# Mutating a nanobody against a phage protein

The target is a phage protein from Gammaproteobacteria: MTLNVYIDDQLLAIDIPPEVLEHGEDFFAKMDRDMDLGWKIGPTYVEDPDQTMRVQIAADKMVTAMDTDNRTLLSLMAGYIVTRIPDVKAVRIADGDPLATEIITA

The starting nanobody, numbered sequentially along its chain: EVQLVESGGGLVQPGGSLRLSCAASGRLFGYYNMGWFRQAPGQEREFVALINGDGTSTDYSDSAKGRFTISRDNAKNTVYLQMNSLKPEDTGVYFCAAGVDFDYSFDYWGQGTQVTVSS

Co-folded model of the target and the binder:
């Protein structure tokens, strides 16, 4: 399975291994529990991020993973996005402003 | 969730060697960065070694470089710390840790195994 990600007008297709989709829910649930306690995204602290913000947080972690060549983190964050928003078509990354990242459905 | 259990600690003379093992339970072991930390009595827990998920990148504290080697066997869900040329200052409880961040942010910790270097 793949997630389409736009960065700087470049389209990247992020591969999500079947094992992440099949076995990753415990990881994804832990991410949600951590975010339930509040999260710092860029300079902003958010006490109770909604689903859109949680996906924006995961997308920001994908940027970090790409910058550091961390393929496993990249796959996990993409897996989180597709499991929490099953009808997602793409994510448009707003570099430098994680809360402006756009979730594209349909 | 991942659960971590360390083993291989013990009493060893200065100059000796020990191999620590950390058995991980759970899925997606190859998706975790693994680390070893240690804590001497009355001291803060300190970083010893780090290995990324696929084993292609490692990092060591200054005190560990040249003497300790971190490795992993993803087929066995196990991470190792080979400790050579042990010194009394290496004495402490050694903890295995797992995480997915680059900032030494580790979400899961074992209970530790005691290493004592004494004559």
């Amino acid at each position: 399975m793949t997630l389409n990600v736009y960065i700087d007008d470049q389209l990247l297709a992020i591969d999500i291994p079947p094992e992440v989709l099949e076995h990753g829910e415990d990881f994804f649930a832990k991410m949600d529990r951590d975010m339930d306690l509040g999260w710092k995204i860029g300079p902003t602290y958010v006490e109770d991020p909604d689903q859109t913000m949680r996906v924006q947080i995961a997308a920001d972690k994908m940027v970090t993973a790409m910058d550091t060549d961390n393929r496993t983190l990249l796959s996990l964050m993409a897996g989180y996005i597709v499991t929490r928003i099953p009808d997602v078509k793409a994510v448009r990354i707003a570099d430098g402003d994680p809360l402006a990242t756009e979730i594209i459905t349909a | 969730e991942v659960q971590l259990v360390e083993s291989g600690g013990g009493l060893v003379q200065p100059g000796g060697s020990l191999r620590l093992s950390c058995a991980a339970s759970g899925r997606l072991f190859g998706y975790y960065n693994m680390g070893w930390f240690r804590q001497a009595p009355g001291q803060e827990r300190e970083f010893v070694a780090l290995i990324n998920g696929d084993g292609t990148s490692t990092d060591y504290s200054d005190s560990a470089k040249g003497r300790f080697t971190i490795s992993r066997d993803n087929a066995k869900n196990t991470v190792y710390l080979q400790m050579n040329s042990l010194k009394p200052e290496d004495t402490g409880v050694y903890f295995c840790a797992a995480g997915v961040d680059f900032d030494y942010s580790f979400d899961y910790w074992g209970q530790g195994t005691q290493v004592t270097v004494s004559s």

Every structure and every effect on binding described here comes from computation, not from experiment.

## Round 1: L28N, F102P, Y108Q

When L28N, F102P and Y108Q are introduced, the predicted complex is much weaker. In the starting nanobody, L28 in CDR1 rests against target E19 and H23, while in CDR3 F102 lies against target N70 and Y108 grazes target K30. The variant cannot be placed reliably. Lost hydrophobic surface or a proline-constrained loop could be responsible, but the three mutations cannot be separated.

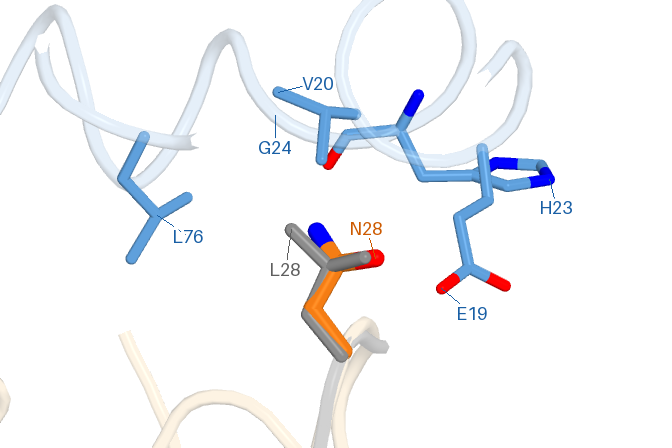
L28N laid onto the earlier pose near target E19, V20 and H23, with the old side chain gray, the new one orange and target residues blue. Here and below, any dashes link polar atoms that lie close in one sampled model; some don't hold up in repeat predictions, and the text doesn't count them.

## Round 2: Y31G

The Y31G variant, set against the best design so far, is a weaker predicted binder. Y31 in CDR1 hydrogen-bonds to target E19 and nestles against that residue, V20, T72 and L76. Glycine has no side chain to fill this space, which probably explains why no dependable pose emerges.

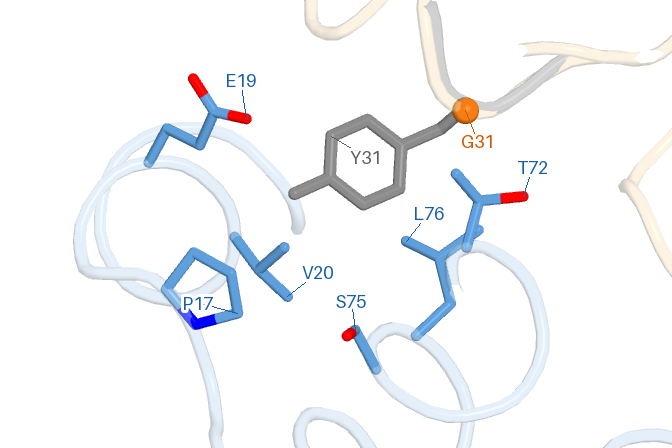
Y31G laid onto the earlier pose, with target E19, V20, T72 and L76.

## Round 3: R27K, L28W, Y31R

What R27K, L28W and Y31R do to predicted binding is reduce it sharply. The original CDR1 residues cover target H23, E19 and the patch around V20 and L76; the variant's placement is uncertain. Tryptophan may be too bulky, and arginine may suit that partly hydrophobic patch poorly, though neither is tested alone.

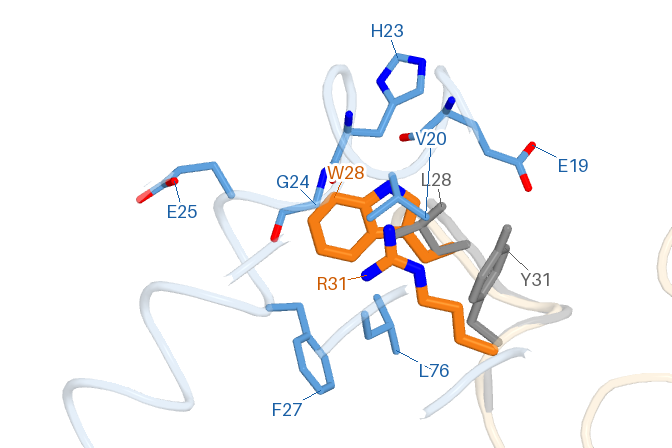
Y31R and L28W laid onto the earlier pose, with target E19, V20, H23 and L76.

## Round 4: Y108F

With Y108F, the modelled complex is much weaker. The mutation removes only a hydroxyl from a CDR3 residue that just brushes target K30, yet the nanobody no longer docks convincingly. That marginal contact does not explain so large an effect.

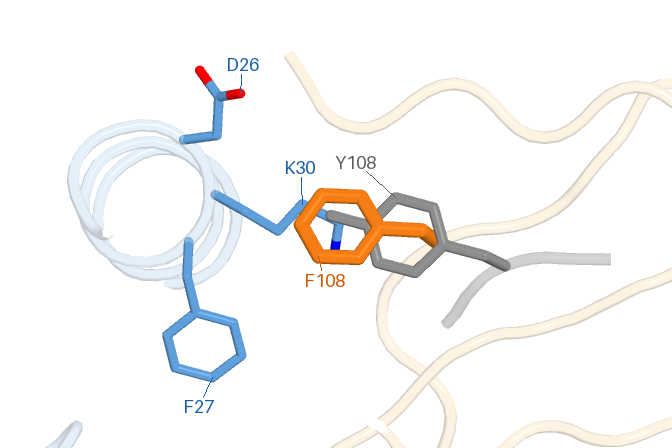
Y108F with target D26, F27 and K30.

## Round 5: R27S, L28I, F102T

The variant carrying R27S, L28I and F102T is expected to bind far more weakly than the best design so far. R27 and L28 lean on target H23, and F102 on target N70. Serine and threonine offer less surface, and isoleucine branches closer to the backbone than leucine. Any of these could account for the absence of a reliable pose.

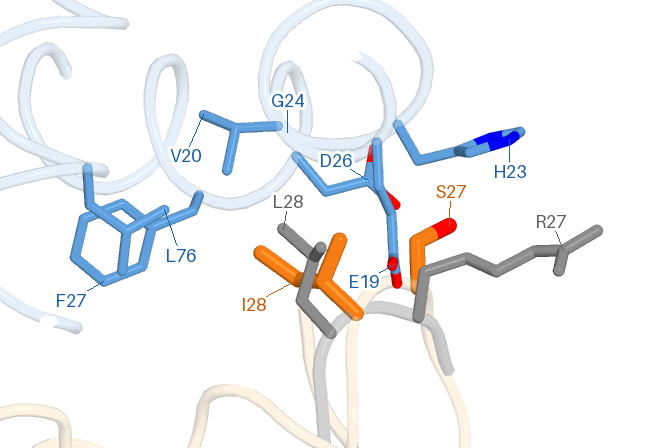
L28I and R27S with target E19, H23 and F27.

## Round 6: D107N

D107N greatly reduces predicted binding. D107 in CDR3 forms a salt bridge with target K30 while sitting near the like-charged target D34. Asparagine keeps the size but removes the charge, and the pose becomes uncertain. The attraction to K30 seems to outweigh any repulsion from D34.

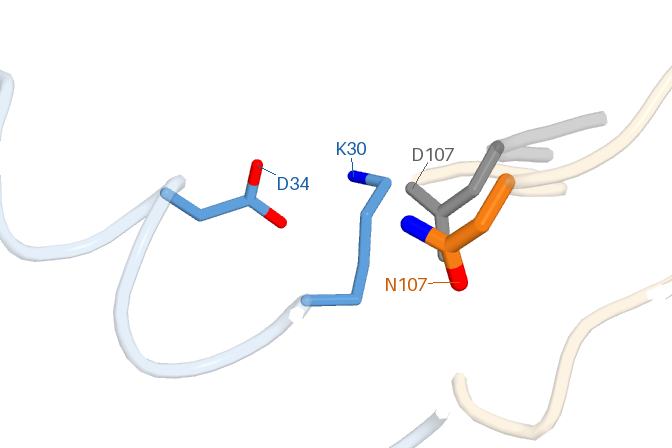
D107N with target K30 and D34.

## Round 7: L28F, Y31K, V100Y

When L28F, Y31K and V100Y go in together, the computed complex is much weaker. Lysine replaces the ring lying against target V20 and L76, while larger rings replace L28, beside target H23, and CDR3's V100, beside target F27. No trustworthy pose results, perhaps through both crowding and lost packing.

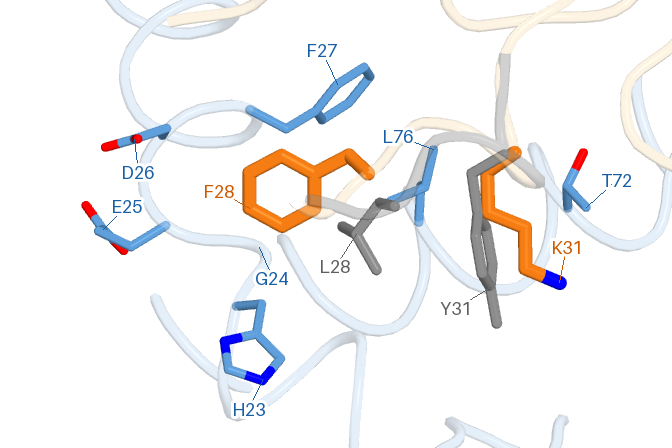
Y31K and L28F laid onto the earlier pose, with target H23, F27, T72 and L76.

## Round 8: D101Q

The D101Q variant is a weaker predicted binder than the best design so far. D101 in CDR3 makes a salt bridge with target K61, which neutral glutamine cannot reproduce. The variant is not placed with confidence, suggesting that the aspartate helps hold the starting pose. The starting design remains the one to build on.

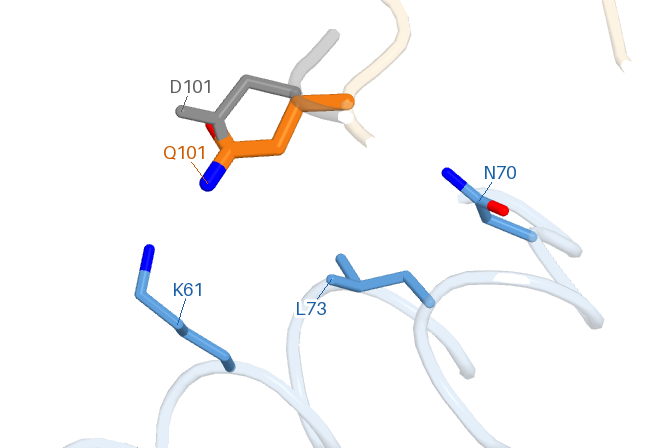
D101Q with target K61, N70 and L73.

## Round 9: N33L, V100L, Y104R

What N33L, V100L and Y104R do to predicted binding is improve it greatly. In CDR3, V100 touched only target F27, whereas the longer leucine also reaches target K30 and M31. Position 33 in CDR1 and position 104 in CDR3 make no lasting target contact before or after.

The pose also shifts. Nanobody D54 in CDR2 gains a salt bridge with target R71, and nanobody F102 meets target M31. Nanobody D101 trades its salt bridge with target K61 for a hydrogen bond to target N70. Fuller hydrophobic packing is a plausible cause of the gain, but no single mutation can take the credit. All three are carried forward.

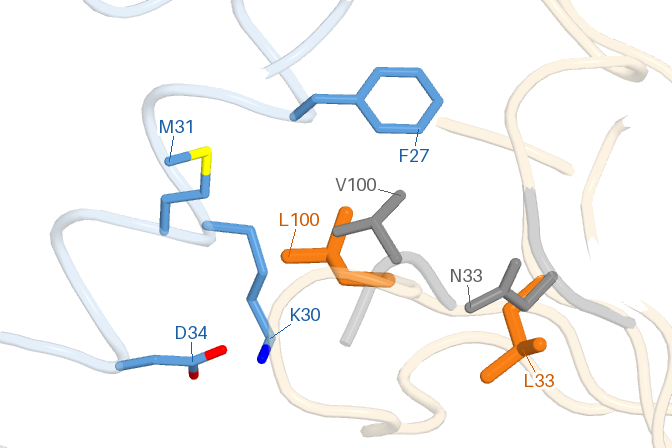
V100L and N33L, with the old binder laid onto the new pose, near target F27, K30 and M31.

## Round 10: L100V, S105Q, D107Y

Once L100V, S105Q and D107Y are introduced into CDR3, the predicted complex is weaker. Valine retreats to touching target F27 alone, and glutamine loses the hydrogen bond that S105 made to target K30. Tyrosine still lies against K30 but cannot form the salt bridge. New hydrogen bonds, from nanobody Y32 to target D26 and from nanobody Y108 to target D26 and K30, apparently fail to cover these combined losses.

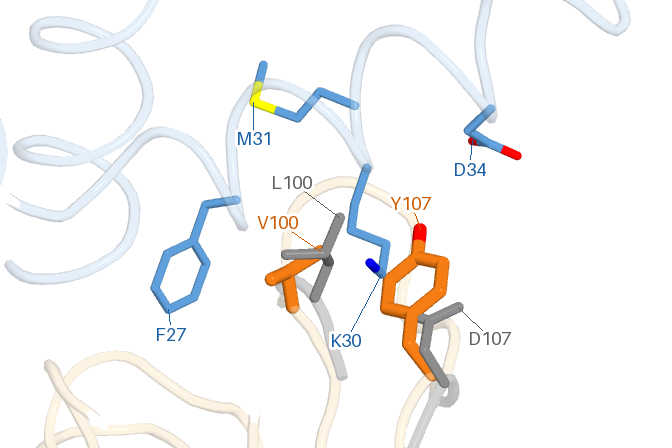
L100V and D107Y with target F27, K30, M31 and D34.

## Round 11: T56N

The T56N variant, set against the best design so far, is a much stronger predicted binder. T56 in CDR2 only skimmed target D69, whereas asparagine hydrogen-bonds to both the side chain and backbone of that loop residue. Nearby, nanobody D54 settles against target R71 and gains hydrogen bonds to the backbone of target R71 and T72. The amide's longer reach probably helps fasten CDR2 to this polar stretch. N56 is carried forward.

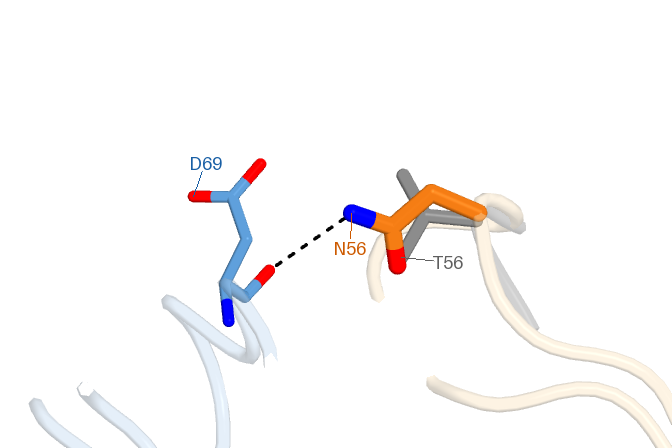
T56N with target D69.

## Round 12: N52G

N52G cuts predicted binding sharply. N52 in CDR2 makes only glancing contact with target N70, which glycine loses. Nanobody D54 also loses its packing against target R71 and its hydrogen bonds to target T72. N52 may therefore support the loop shape that positions D54, a role that flexible glycine would fill poorly.

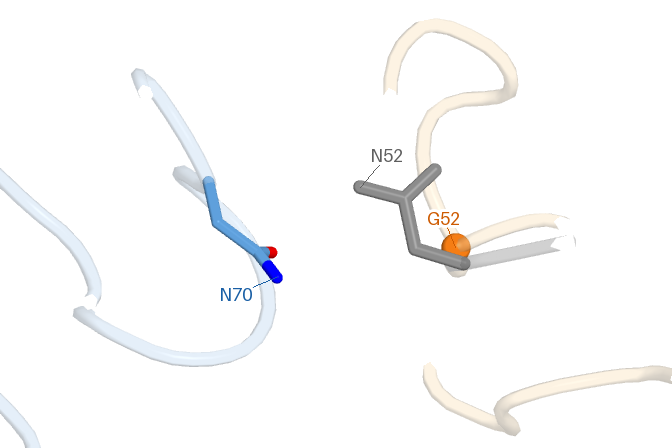
N52G with target N70.

## Round 13: L28H

When L28H is introduced, the modelled complex is much weaker. In the best design so far, L28 fits against target E19, H23 and F27. Histidine is flatter and more polar, and the variant finds no reliable pose. This mutation is tested alone, and it suggests that the site prefers leucine's shape and hydrophobicity.

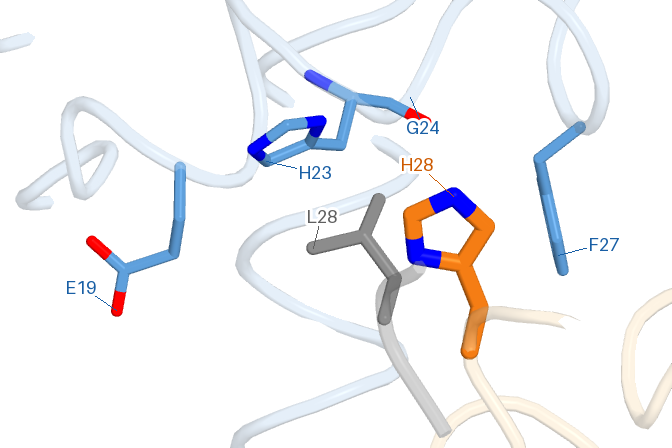
L28H with target E19, H23 and F27.

## Round 14: D101Q, F102L, D107V

The variant with D101Q, F102L and D107V is expected to bind far more weakly than the best design so far. There, F102 sits among target M31, M35, W39, I57, K61 and M77, a largely hydrophobic pocket that leucine may underfill. The other mutations alter D101, which hydrogen-bonds to target N70 and touches L73, and remove D107's salt bridge with target K30. The pose is uncertain, and the blame cannot be divided.

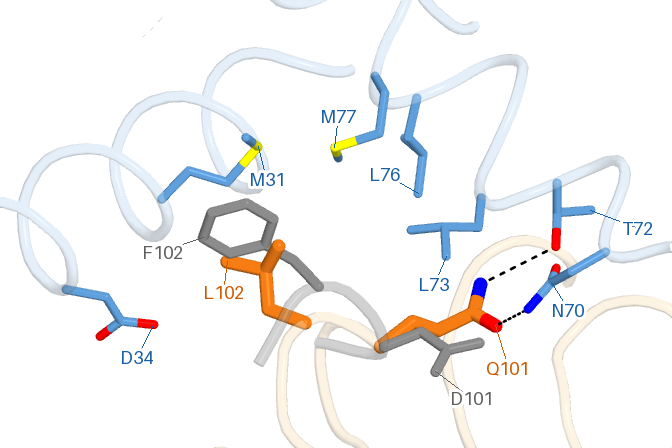
F102L and D101Q with target M31, N70, L73 and M77.

## Round 15: Y31F

What Y31F does to predicted binding is reduce it greatly. Phenylalanine keeps tyrosine's contacts with target V20, F27, T72 and L76 but loses target E19, hydrogen bond included. Elsewhere, nanobody L100 slips off target M31 and nanobody S105 gains a hydrogen bond to target K30. The ring alone appears insufficient without the hydroxyl.

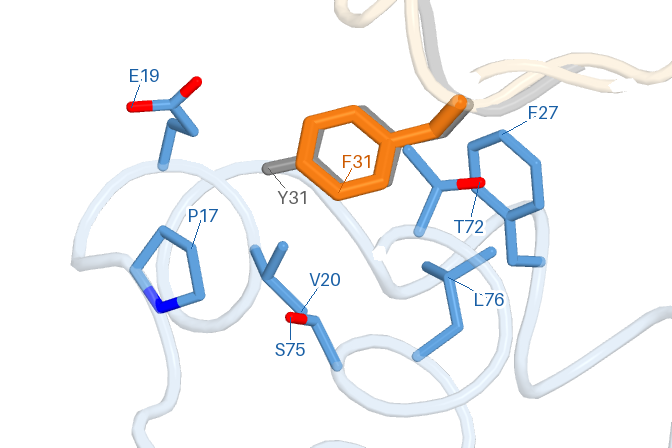
Y31F with target E19, V20, F27, T72 and L76.

## Round 16: Y31M

With Y31M, the computed complex is much weaker. Methionine still touches target F27, T72 and L76 but loses both V20 and E19. A new salt bridge between nanobody D103 and target K30 does not compensate. The site seems to need both tyrosine's broad ring and its hydrogen bond.

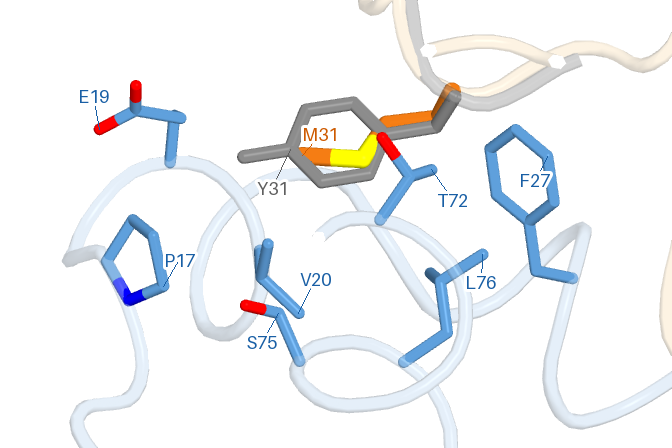
Y31M with target E19, V20, F27, T72 and L76.

## The best design

The best design comes from round 11 and carries N33L, T56N, V100L and Y104R. Its interface is confidently modelled, and it is predicted to bind far better than the starting nanobody.

Its sequence: EVQLVESGGGLVQPGGSLRLSCAASGRLFGYYLMGWFRQAPGQEREFVALINGDGNSTDYSDSAKGRFTISRDNAKNTVYLQMNSLKPEDTGVYFCAAGLDFDRSFDYWGQGTQVTVSS

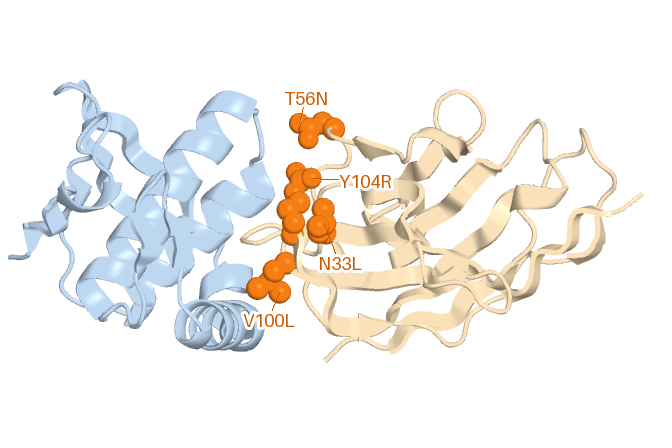
The whole final complex, with the target pale blue, the nanobody pale orange and the side chains that differ from the start as orange spheres.

## What this target wants from a binder

In CDR1, the predictions favor leucine at 28, against target E19, H23 and F27. They favor tyrosine at 31, with its ring on target V20, F27, T72 and L76 and its hydroxyl available to E19.

In CDR2, they favor short polar side chains: N56 bonding to target D69, D54 bonding to target R71 and T72, and N52 apparently supporting the loop.

In CDR3, the favored design has L100 across target F27, K30 and M31, and F102 in the hydrophobic pocket around target M35, W39 and M77, though neither position was mutated alone. Aspartates at 101 and 107 supply a hydrogen bond to target N70 and a salt bridge to target K30. L33 and R104 accompany the predicted gain without steadily touching the target, so their contribution is unknown.

The predictions argue against replacing L28 or Y31, neutralizing D101 or D107, and putting glycine at 52. Even conservative swaps call for caution, since removing just the hydroxyl of Y31 or Y108 carries a large predicted cost.